Shaping an antibody against a DUF4180 protein

A tyrosine at the end of a helix stands out in this site, with heavy-chain side chains gathered around it and an acidic patch nearby. It belongs to our target, a DUF4180 domain-containing protein from Phenylobacterium.

Target sequence: MSRRPTILSGVPVLVLADLPGRGDATDIVGAALEVGARWIALGADRLPGGFLDLSTGVAGEIAQKCVNYGVGLAVLGDLSAAAERLAPLRDWMRESNRGRHVWFLADEAELAVQLASKAEG

Starting antibody Fv: VH: EVQLVESGGGLVKPGGSLRLSCAASGFTINGKILSWVRQTPEKRLEWVATIPPYGGLTYFPDSVQGRFTISRDNAKNSLYLQMNSLRAEDTAVYYCARSKFPKYGIVISSWGQGTTVTVSS VL: DIVMTQTPLSLSVTPGQPASISCKSSQSVLSSGGNSELNWYLQKPGQSPQLLIYLASNRASGVPDRFSGSGSGTDFTLKISRVEAEDVGVYYCLQDYTPSLTFGGGTKVEIK

A model of the two together, with the target as the first chain:
């Protein structure tokens, strides 16, 4: 295995530099499961095409696979400009951050804090 | 060398309960997506339950929702299906199945030999 | 639920001749990344199902190249270029696009 997860607050996280395969939900979640990661961290600048436009179904498809397989997705970076412009995205980001499967966070430090606060099982 | 061996099937009256077991060998179930699939007397295949590897949501079709429970014991390398309030329609051969993580996806790839459940007055 | 319709229900084939099996889904099973989440399984007599094709067109390990899958979205085909005696059994398609997995009704392949 050439890729190893990073441990954040006791949780194995796969930090993706590049999208695996075609970058669809199954490829992303499958990559995490292959290396034993429970979370994926993906830079906001590395999102699959169409992710931020909710009408494309890209984000919904990824979120659904994350729920299906118990793997979390953390989108790391500044999406404030997109959220200001796209009310559906802003609303979804807020609702997702209240959940356990998809989070929109500034960086890995914030991810570690969020993982610690929700690590109860 | 990968093996899945189901047990616990039998004859039961409607309204009764059974617990099926699936013992895995040649791989560890920890980190794997596991499922139960049944084959009716008419030779139709019907998915029954899925359990993700890391405490994610278990999934069931409407026909068994609320009556069946899926669980795993990673230390015993075993998968379980608890079936309650059994109906004649639950009569089938029950297979346990493992998903493999091929390069481009997640797919059910390994099946056990099956155990027969007959629900009859 | 996504309904998977297989045709024909049965197929009787002269050894060495081709066979073709259709699977149609009631909704698209095409992911945003271009993957059709459609698999094919063979259940030989007296055996449990075994994987033949995944993601519509990829052969599983050990599956002979006489088996091929094609199609996208809603319409899928499994072809056997030259049917051999060991290919007899019931073929099933499966969509795993949604968490509510659904199988086709099966196609029985026999040798004439």
């Amino acid at each position: 295995m050439s890729r190893r997860p990073t441990i954040l607050s006791g949780v194995p996280v796969l930090v993706l530099a590049d999208l695996p395969g075609r970058g669809d939900a199954t490829d992303i979640v499958g990559a995490a499961l292959e290396v034993g990661a429970r979370w994926i961290a993906l830079g906001a600048d590395r999102l699959p095409g169409g992710f931020l436009d909710l009408s494309t179904g890209v984000a919904g498809e990824i979120a659904q696979k994350c729920v299906n397989y118990g793997v979390g997705l953390a989108v790391l970076g500044d999406l404030s400009a997109a959220a200001e412009r796209l009310a559906p995205l802003r609303d979804w980001m807020r609702e997702s951050n209240r959940g356990r499967h998809v989070w929109f966070l500034a960086d890995e430090a914030e991810l570690a804090v969020q993982l610690a606060s929700k690590a109860e099982g | 060398e990968v093996q899945l061996v189901e047990s616990g099937g039998g004859l039961v009256k409607p309204g009764g309960s059974l617990r099926l077991s699936c013992a895995a060998s040649g791989f560890t179930i920890n980190g794997k997506i596991l499922s139960w699939v049944r084959q009716t007397p008419e030779k139709r295949l019907e998915w029954v339950a899925t359990i993700p590897p890391y405490g994610g949501l278990t999934y069931f079709p409407d026909s068994v929702q609320g009556r069946f429970t899926i669980s795993r014991d990673n230390a015993k390398n075993s998968l379980y299906l608890q079936m309650n309030s059994l109906r004649a329609e639950d009569t089938a051969v029950y297979y346990c199945a493992r998903s493999k993580f091929p390069k481009y996806g997640i797919v059910i790839s390994s099946w056990g030999q099956g155990t027969t459940v007959t629900v009859s007055s | 639920d996504i309904v998977m319709t297989q045709t024909p229900l049965s197929l009787s084939v002269t050894p060495g001749q081709p066979a073709s099996i259709s699977c149609k889904s009631s909704q698209s099973v095409l992911s945003s990344g271009g993957n059709s989440e459609l698999n094919w399984y063979l259940q030989k007599p007296g055996q449990s199902p075994q994987l033949l094709i995944y993601l519509a067109s990829n052969r599983a390990s050990g599956v002979p190249d006489r088996f091929s899958g094609s199609g996208s979205g809603t319409d899928f085909t499994l072809k056997i270029s030259r049917v051999e005696a060991e290919d007899v059994g019931v073929y099933y398609c499966l969509q795993d696009y949604t968490p509510s997995l659904t199988f086709g009704g099966g196609t029985k392949v026999e040798i004439k």

HC and LC mark the antibody's heavy and light chains, each numbered sequentially, and unmarked residues belong to the target. Every structure and outcome here comes from prediction, with nothing measured in the lab. Each trial builds on the best design so far, the parent sequence.

Q: LC Asn35, in CDR-L1, hydrogen-bonds to Asp24, while LC Tyr97 grazes Glu61 and Lys65. What happens with LC asparagine 35 to aspartate and LC tyrosine 97 to arginine?

A: The modelled interaction gets much weaker, with no reliable pose. Aspartate would face Asp24 with a like charge and no hydrogen to donate, though the arginine may share the blame.

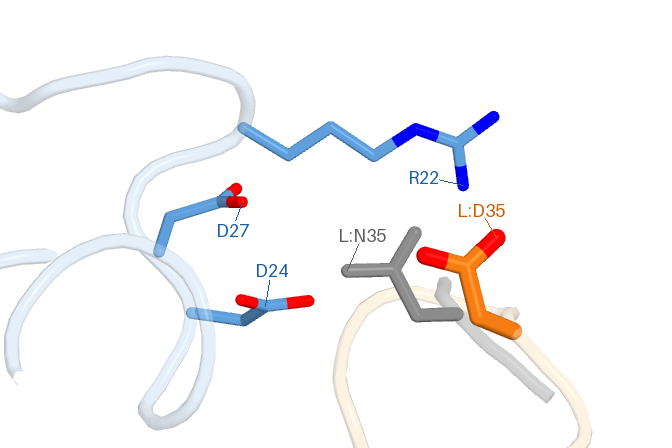
LC asparagine 35 to aspartate beside Arg22, Asp24 and Asp27, with the old side chain gray, the new one orange and the target blue. Throughout, dashed lines are the polar contacts of just the one model drawn; a bond that most other predictions lack is treated as absent in the text.

Q: What about HC proline 53 to leucine, HC leucine 57 to glycine and LC asparagine 35 to isoleucine? The proline brushes Leu33 and Tyr69, the leucine brushes Val67 and Asn68, and the asparagine bonds to Asp24.

A: This variant is expected to be a far weaker binder, and its placement is uncertain. Isoleucine's side chain cannot hydrogen-bond, and the other substitutions may loosen CDR-H2.

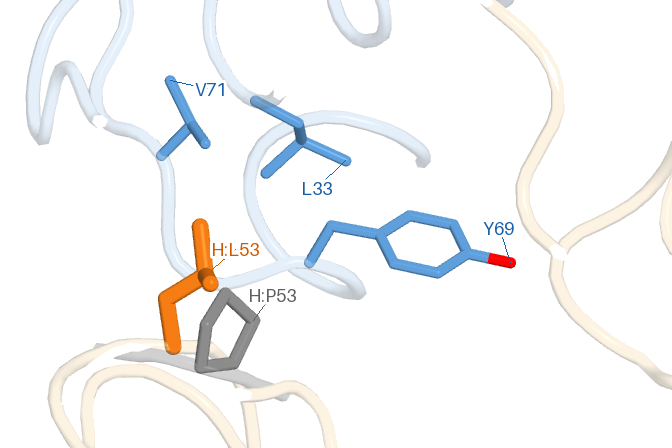
HC proline 53 to leucine, with Leu33, Tyr69 and Val71.

Q: HC Tyr54 lies against Leu33, Gly36 and Arg38, and HC Phe101 against Leu33. How do HC tyrosine 54 to asparagine and HC phenylalanine 101 to tyrosine fare?

A: The modelled interaction gets stronger, and both enter the parent sequence. HC Asn54 rests on Gly70, while HC Tyr101 keeps Leu33 and adds Glu34. Elsewhere, HC Ile106 gains Val29, and HC Tyr104 trades Gly21 for Pro20 and Ala31. A ring with a polar tip plausibly suits a leucine beside a glutamate, but either substitution could be responsible.

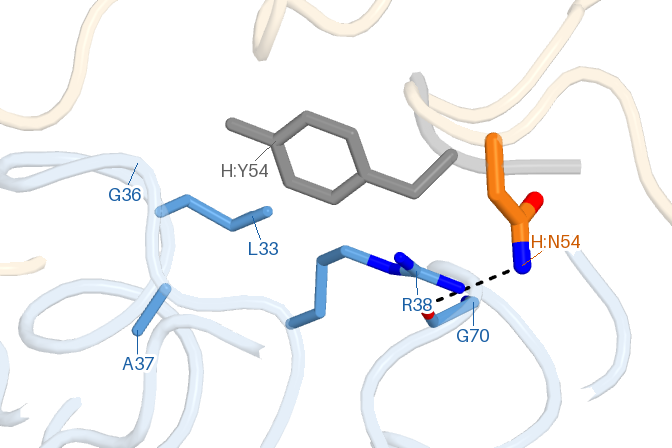
HC tyrosine 54 to asparagine, with Leu33, Gly36, Arg38 and Gly70.

Q: LC Ser31 hydrogen-bonds to Asp24, and LC Ser32 to Glu61. What follows from LC serine 31 to glutamate with LC serine 32 to tyrosine?

A: The modelled interaction gets much weaker, and no convincing complex emerges. Enlarging both neighbours may be awkward in this parent sequence, but the contacts do not settle the cause.

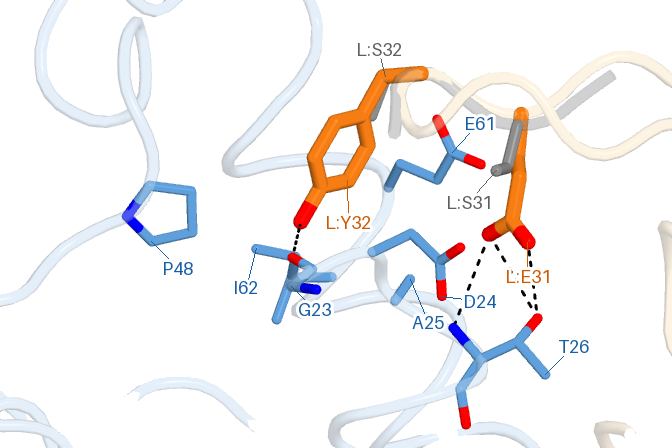
LC serine 31 to glutamate and serine 32 to tyrosine, with Asp24, Thr26, Pro48 and Glu61.

Q: The same serines still bond to Asp24 and Glu61. What about LC serine 31 to arginine and LC serine 32 to glycine?

A: A much weaker binder is expected, with no dependable pose. Positive charge alone evidently does not secure this acidic patch, and glycine gives up the hydroxyl that reached Glu61.

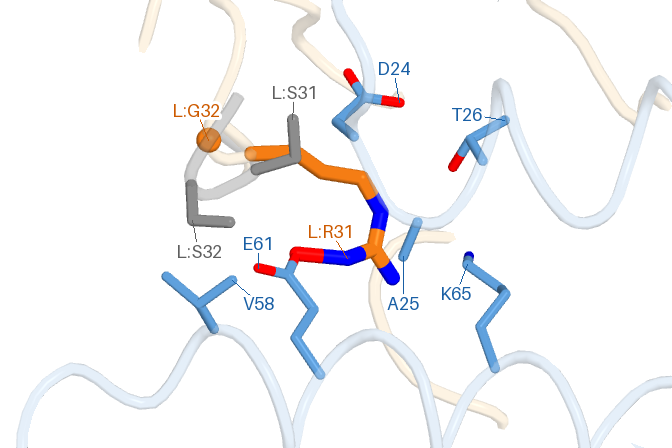
LC serine 31 to arginine and serine 32 to glycine, with Asp24, Thr26 and Glu61.

Q: HC Ile33 touches Leu33 and Tyr69, while HC Tyr59 bonds to Asn68's side chain and backbone. What do HC isoleucine 33 to leucine and HC tyrosine 59 to tryptophan do?

A: The modelled interaction gets weaker. The new leucine holds Tyr69 but loses the target's Leu33. Tryptophan adds contact with Tyr69 and keeps the backbone bond to Asn68, but drops the side-chain bond. Those losses probably outweigh the extra packing.

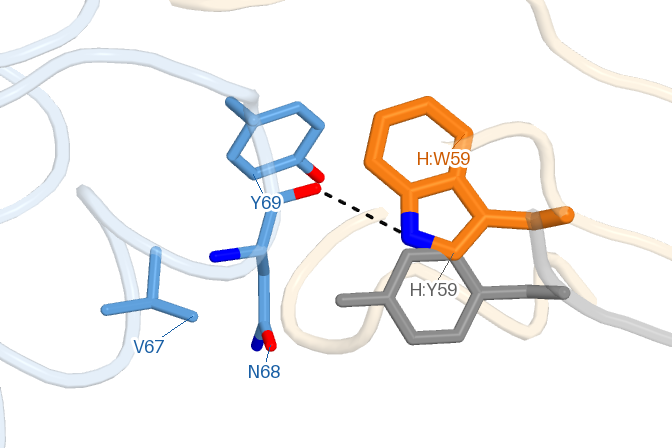
HC tyrosine 59 to tryptophan, with Val67, Asn68 and Tyr69.

Q: HC Tyr104, in CDR-H3, covers Pro20, Asp27, Gly30 and Ala31, and LC Gly33 skims Arg22 and Asp24. Where do HC tyrosine 104 to phenylalanine and LC glycine 33 to alanine lead?

A: They give what is expected to be a far weaker binder, without a trustworthy pose. CDR-L1 may need a backbone shape that glycine adopts most easily, although the ring substitution cannot be excluded.

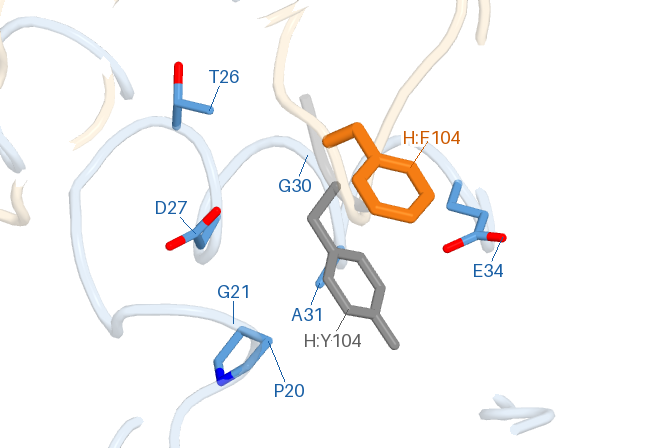
HC tyrosine 104 to phenylalanine, laid onto the earlier pose near Pro20, Asp27, Gly30 and Ala31.

Q: What about HC glycine 31 to leucine and HC tyrosine 101 to leucine? The glycine only just reaches Leu33, and the tyrosine leans on Leu33 and Glu34.

A: The modelled interaction gets much weaker, leaving the complex poorly defined. Leucine may cover this helix less well than a flat ring, or the added bulk may crowd CDR-H1.

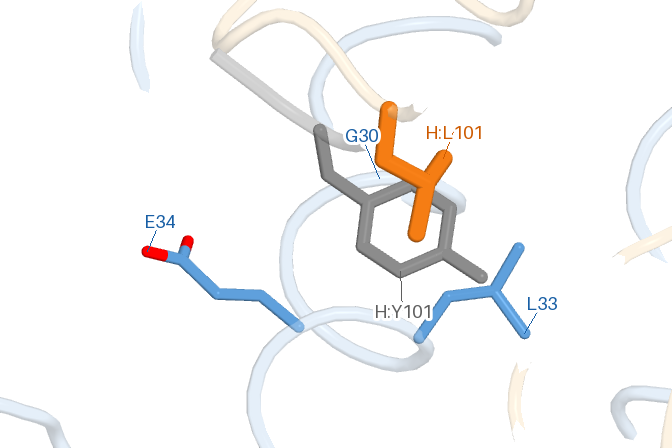
HC tyrosine 101 to leucine, with Gly30, Leu33 and Glu34.

Q: HC Pro52 sits on Tyr69, and LC Gly33 lightly meets Arg22 and Asp24. How do HC proline 52 to glutamate and LC glycine 33 to leucine fare?

A: Here a much weaker binder is expected, with no settled placement. Burying a charge against Tyr69 is probably costly, and leucine may distort CDR-L1.

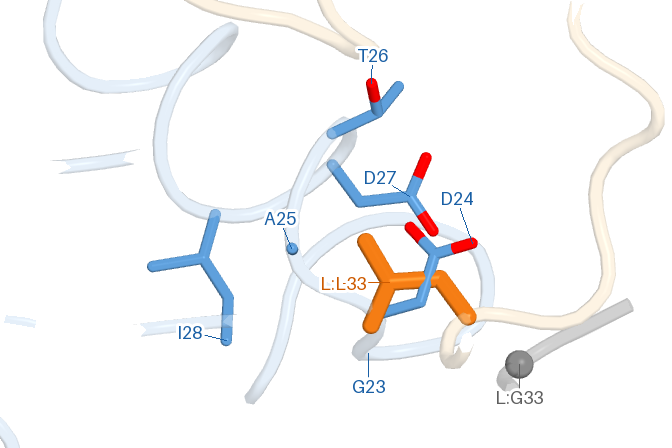
LC glycine 33 to leucine, laid onto the earlier pose near Gly23, Asp24 and Asp27.

Q: HC Gly55 has no consistent target contact, and LC Ser31 bonds to Asp24. What happens with HC glycine 55 to lysine and LC serine 31 to glutamate?

A: The modelled interaction gets stronger, so both join the parent sequence. The lysine merely brushes Gly70. Despite the like charges of Asp24 and Glu61 nearby, the glutamate hydrogen-bonds to the backbone of Ala25 and Thr26. LC Ser32, LC Gly33 and LC Gly34 also gain backbone bonds to Asp24.

Exposed amides at the start of a helix welcome a carboxylate, which could explain the gain. However, this glutamate also appeared in a much weaker variant alongside LC Tyr32, so its setting seems to matter, and the lysine may contribute.

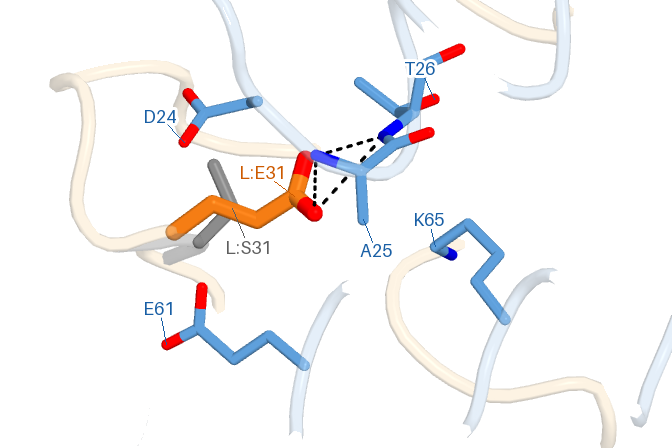
LC serine 31 to glutamate, with Asp24, Ala25, Thr26 and Glu61.

Q: HC Ile106 contacts Thr26, Val29, Gly30 and Tyr69, LC Glu31 bonds to Ala25 and Thr26, and LC Gly33 to Asp24. What about HC isoleucine 106 to glutamate, LC glutamate 31 to leucine and LC glycine 33 to proline?

A: The modelled interaction gets far weaker, and no credible pose remains. Any of them could be the cause: glutamate brings charge to a greasy patch, leucine cannot cap the helix, and proline lacks a backbone amide hydrogen.

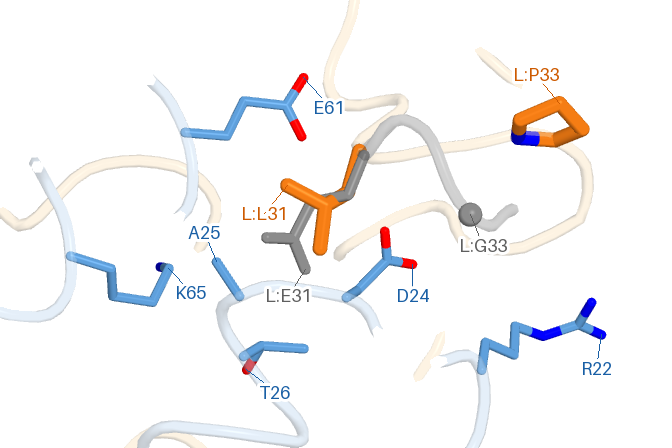
LC glutamate 31 to leucine and glycine 33 to proline, laid onto the earlier pose near Asp24, Ala25 and Thr26.

Q: HC Lys103 makes no lasting target contact, while LC Pro99 rests against Asn68. What comes of HC lysine 103 to tyrosine and LC proline 99 to glutamine?

A: The result is expected to be a much weaker binder, with an uncertain pose. Proline may hold CDR-L3 in shape, but the contacts say nothing about the lysine's part.

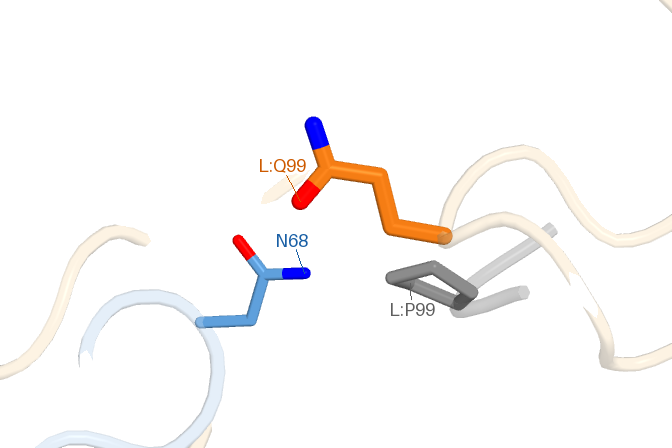
LC proline 99 to glutamine, with Asn68.

Q: LC Ser32 bonds to Asp24 and Glu61, and LC Ser100 stays clear of the target. How do LC serine 32 to tyrosine and LC serine 100 to arginine fare?

A: The modelled interaction gets weaker. Tyrosine bonds to the backbone of Gly23 and Ala25 and nestles against Pro48, Val58, Glu61 and Ile62, while arginine finds no steady partner. LC Gly34 loses its Asp24 bond, and LC Asn35 loses packing on Arg22 and Thr26. That disturbance, or an indirect effect of the arginine, may offset the ring's contacts.

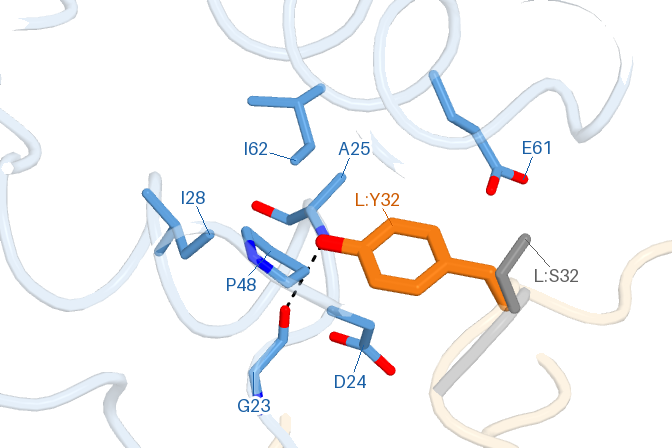
LC serine 32 to tyrosine, with Gly23, Ala25, Pro48 and Ile62.

Q: What about HC lysine 103 to tyrosine with LC asparagine 35 to lysine? HC Lys103 has no stable partner on the target, whereas LC Asn35 bonds to Arg22, Asp24 and Asp27.

A: A far weaker binder is expected, and the pose is unreliable. Asparagine both donates and accepts hydrogen bonds, whereas lysine's side chain only donates and could repel Arg22. HC Tyr103 is also suspect, having now featured in two much weaker variants.

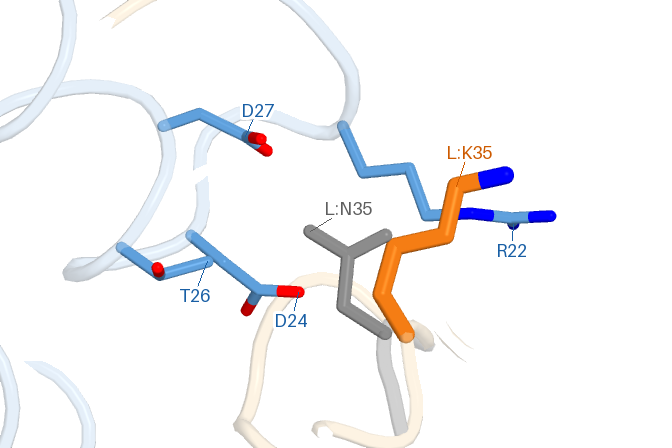
LC asparagine 35 to lysine, laid onto the earlier pose near Arg22, Asp24 and Asp27.

Q: HC Pro52 touches Tyr69, HC Tyr104 now only grazes Asp27, and LC Ser32 bonds to Asp24 and Glu61. What do HC proline 52 to threonine, HC tyrosine 104 to glycine and LC serine 32 to tyrosine do?

A: The modelled interaction gets stronger, and all three are kept. Threonine stays on Tyr69, glycine makes a backbone bond to Asp27, and HC Asn54 gains a bond to Ala37's backbone. LC Tyr32 again sits among Pro48, Val58 and Ile62, now with the Asp24 bonds of its own backbone and LC Gly34 intact. Since this tyrosine also occurred in weaker variants, it probably depends on its company. Removing the HC ring may let the loops settle.

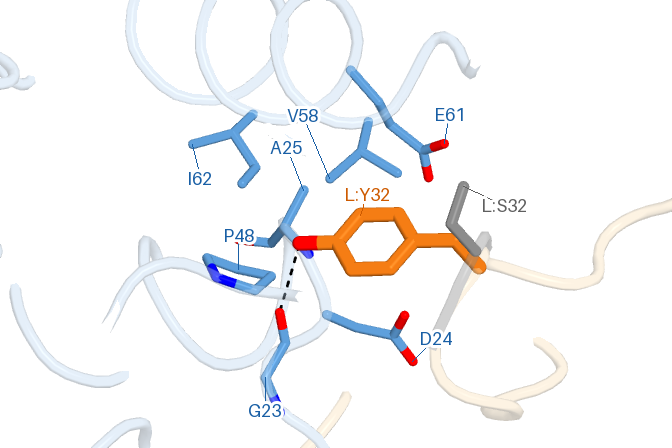
LC serine 32 to tyrosine, with Gly23, Ala25, Pro48, Val58 and Ile62.

The best design carries HC Thr52, Asn54, Lys55, Tyr101 and Gly104, plus LC Glu31 and Tyr32. It has a confidently predicted interface and is expected to be a far stronger binder than the starting antibody.

Final sequences: VH: EVQLVESGGGLVKPGGSLRLSCAASGFTINGKILSWVRQTPEKRLEWVATITPNKGLTYFPDSVQGRFTISRDNAKNSLYLQMNSLRAEDTAVYYCARSKYPKGGIVISSWGQGTTVTVSS VL: DIVMTQTPLSLSVTPGQPASISCKSSQSVLEYGGNSELNWYLQKPGQSPQLLIYLASNRASGVPDRFSGSGSGTDFTLKISRVEAEDVGVYYCLQDYTPSLTFGGGTKVEIK

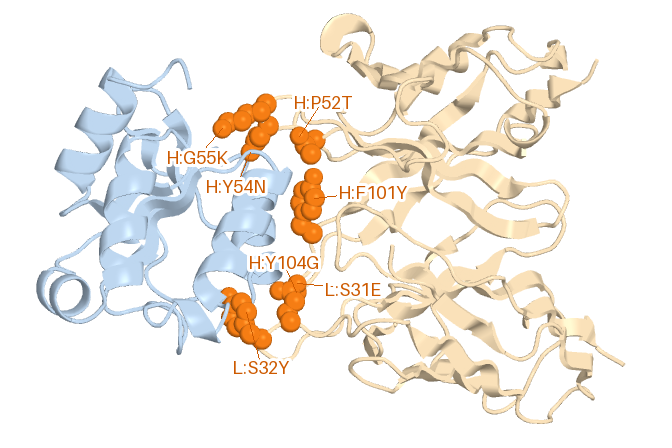
The final complex, with the target pale blue, the antibody pale orange and side chains that differ from the start as orange spheres.

Around Asp24, the predictions favor a CDR-L1 that binds through its backbone, with glycines at LC 33 and 34 and asparagine at LC 35. They favor glutamate at LC 31 to cap the helix and, in the right company, tyrosine at LC 32 to reach Pro48, Val58 and Ile62.

Around Leu33 and Tyr69, they favor isoleucine at HC 33 and 106, a compact uncharged residue at HC 52 and tyrosine at HC 101. HC Tyr59 and LC Pro99 hold Asn68, while HC Asn54 and HC Gly104 add hydrogen bonds.

They discourage charge against Tyr69, replacing LC Gly33 or LC Asn35, and tyrosine at HC 103. Because every trial combines substitutions, these preferences are inferences, and a side chain that suits one parent sequence may not suit another.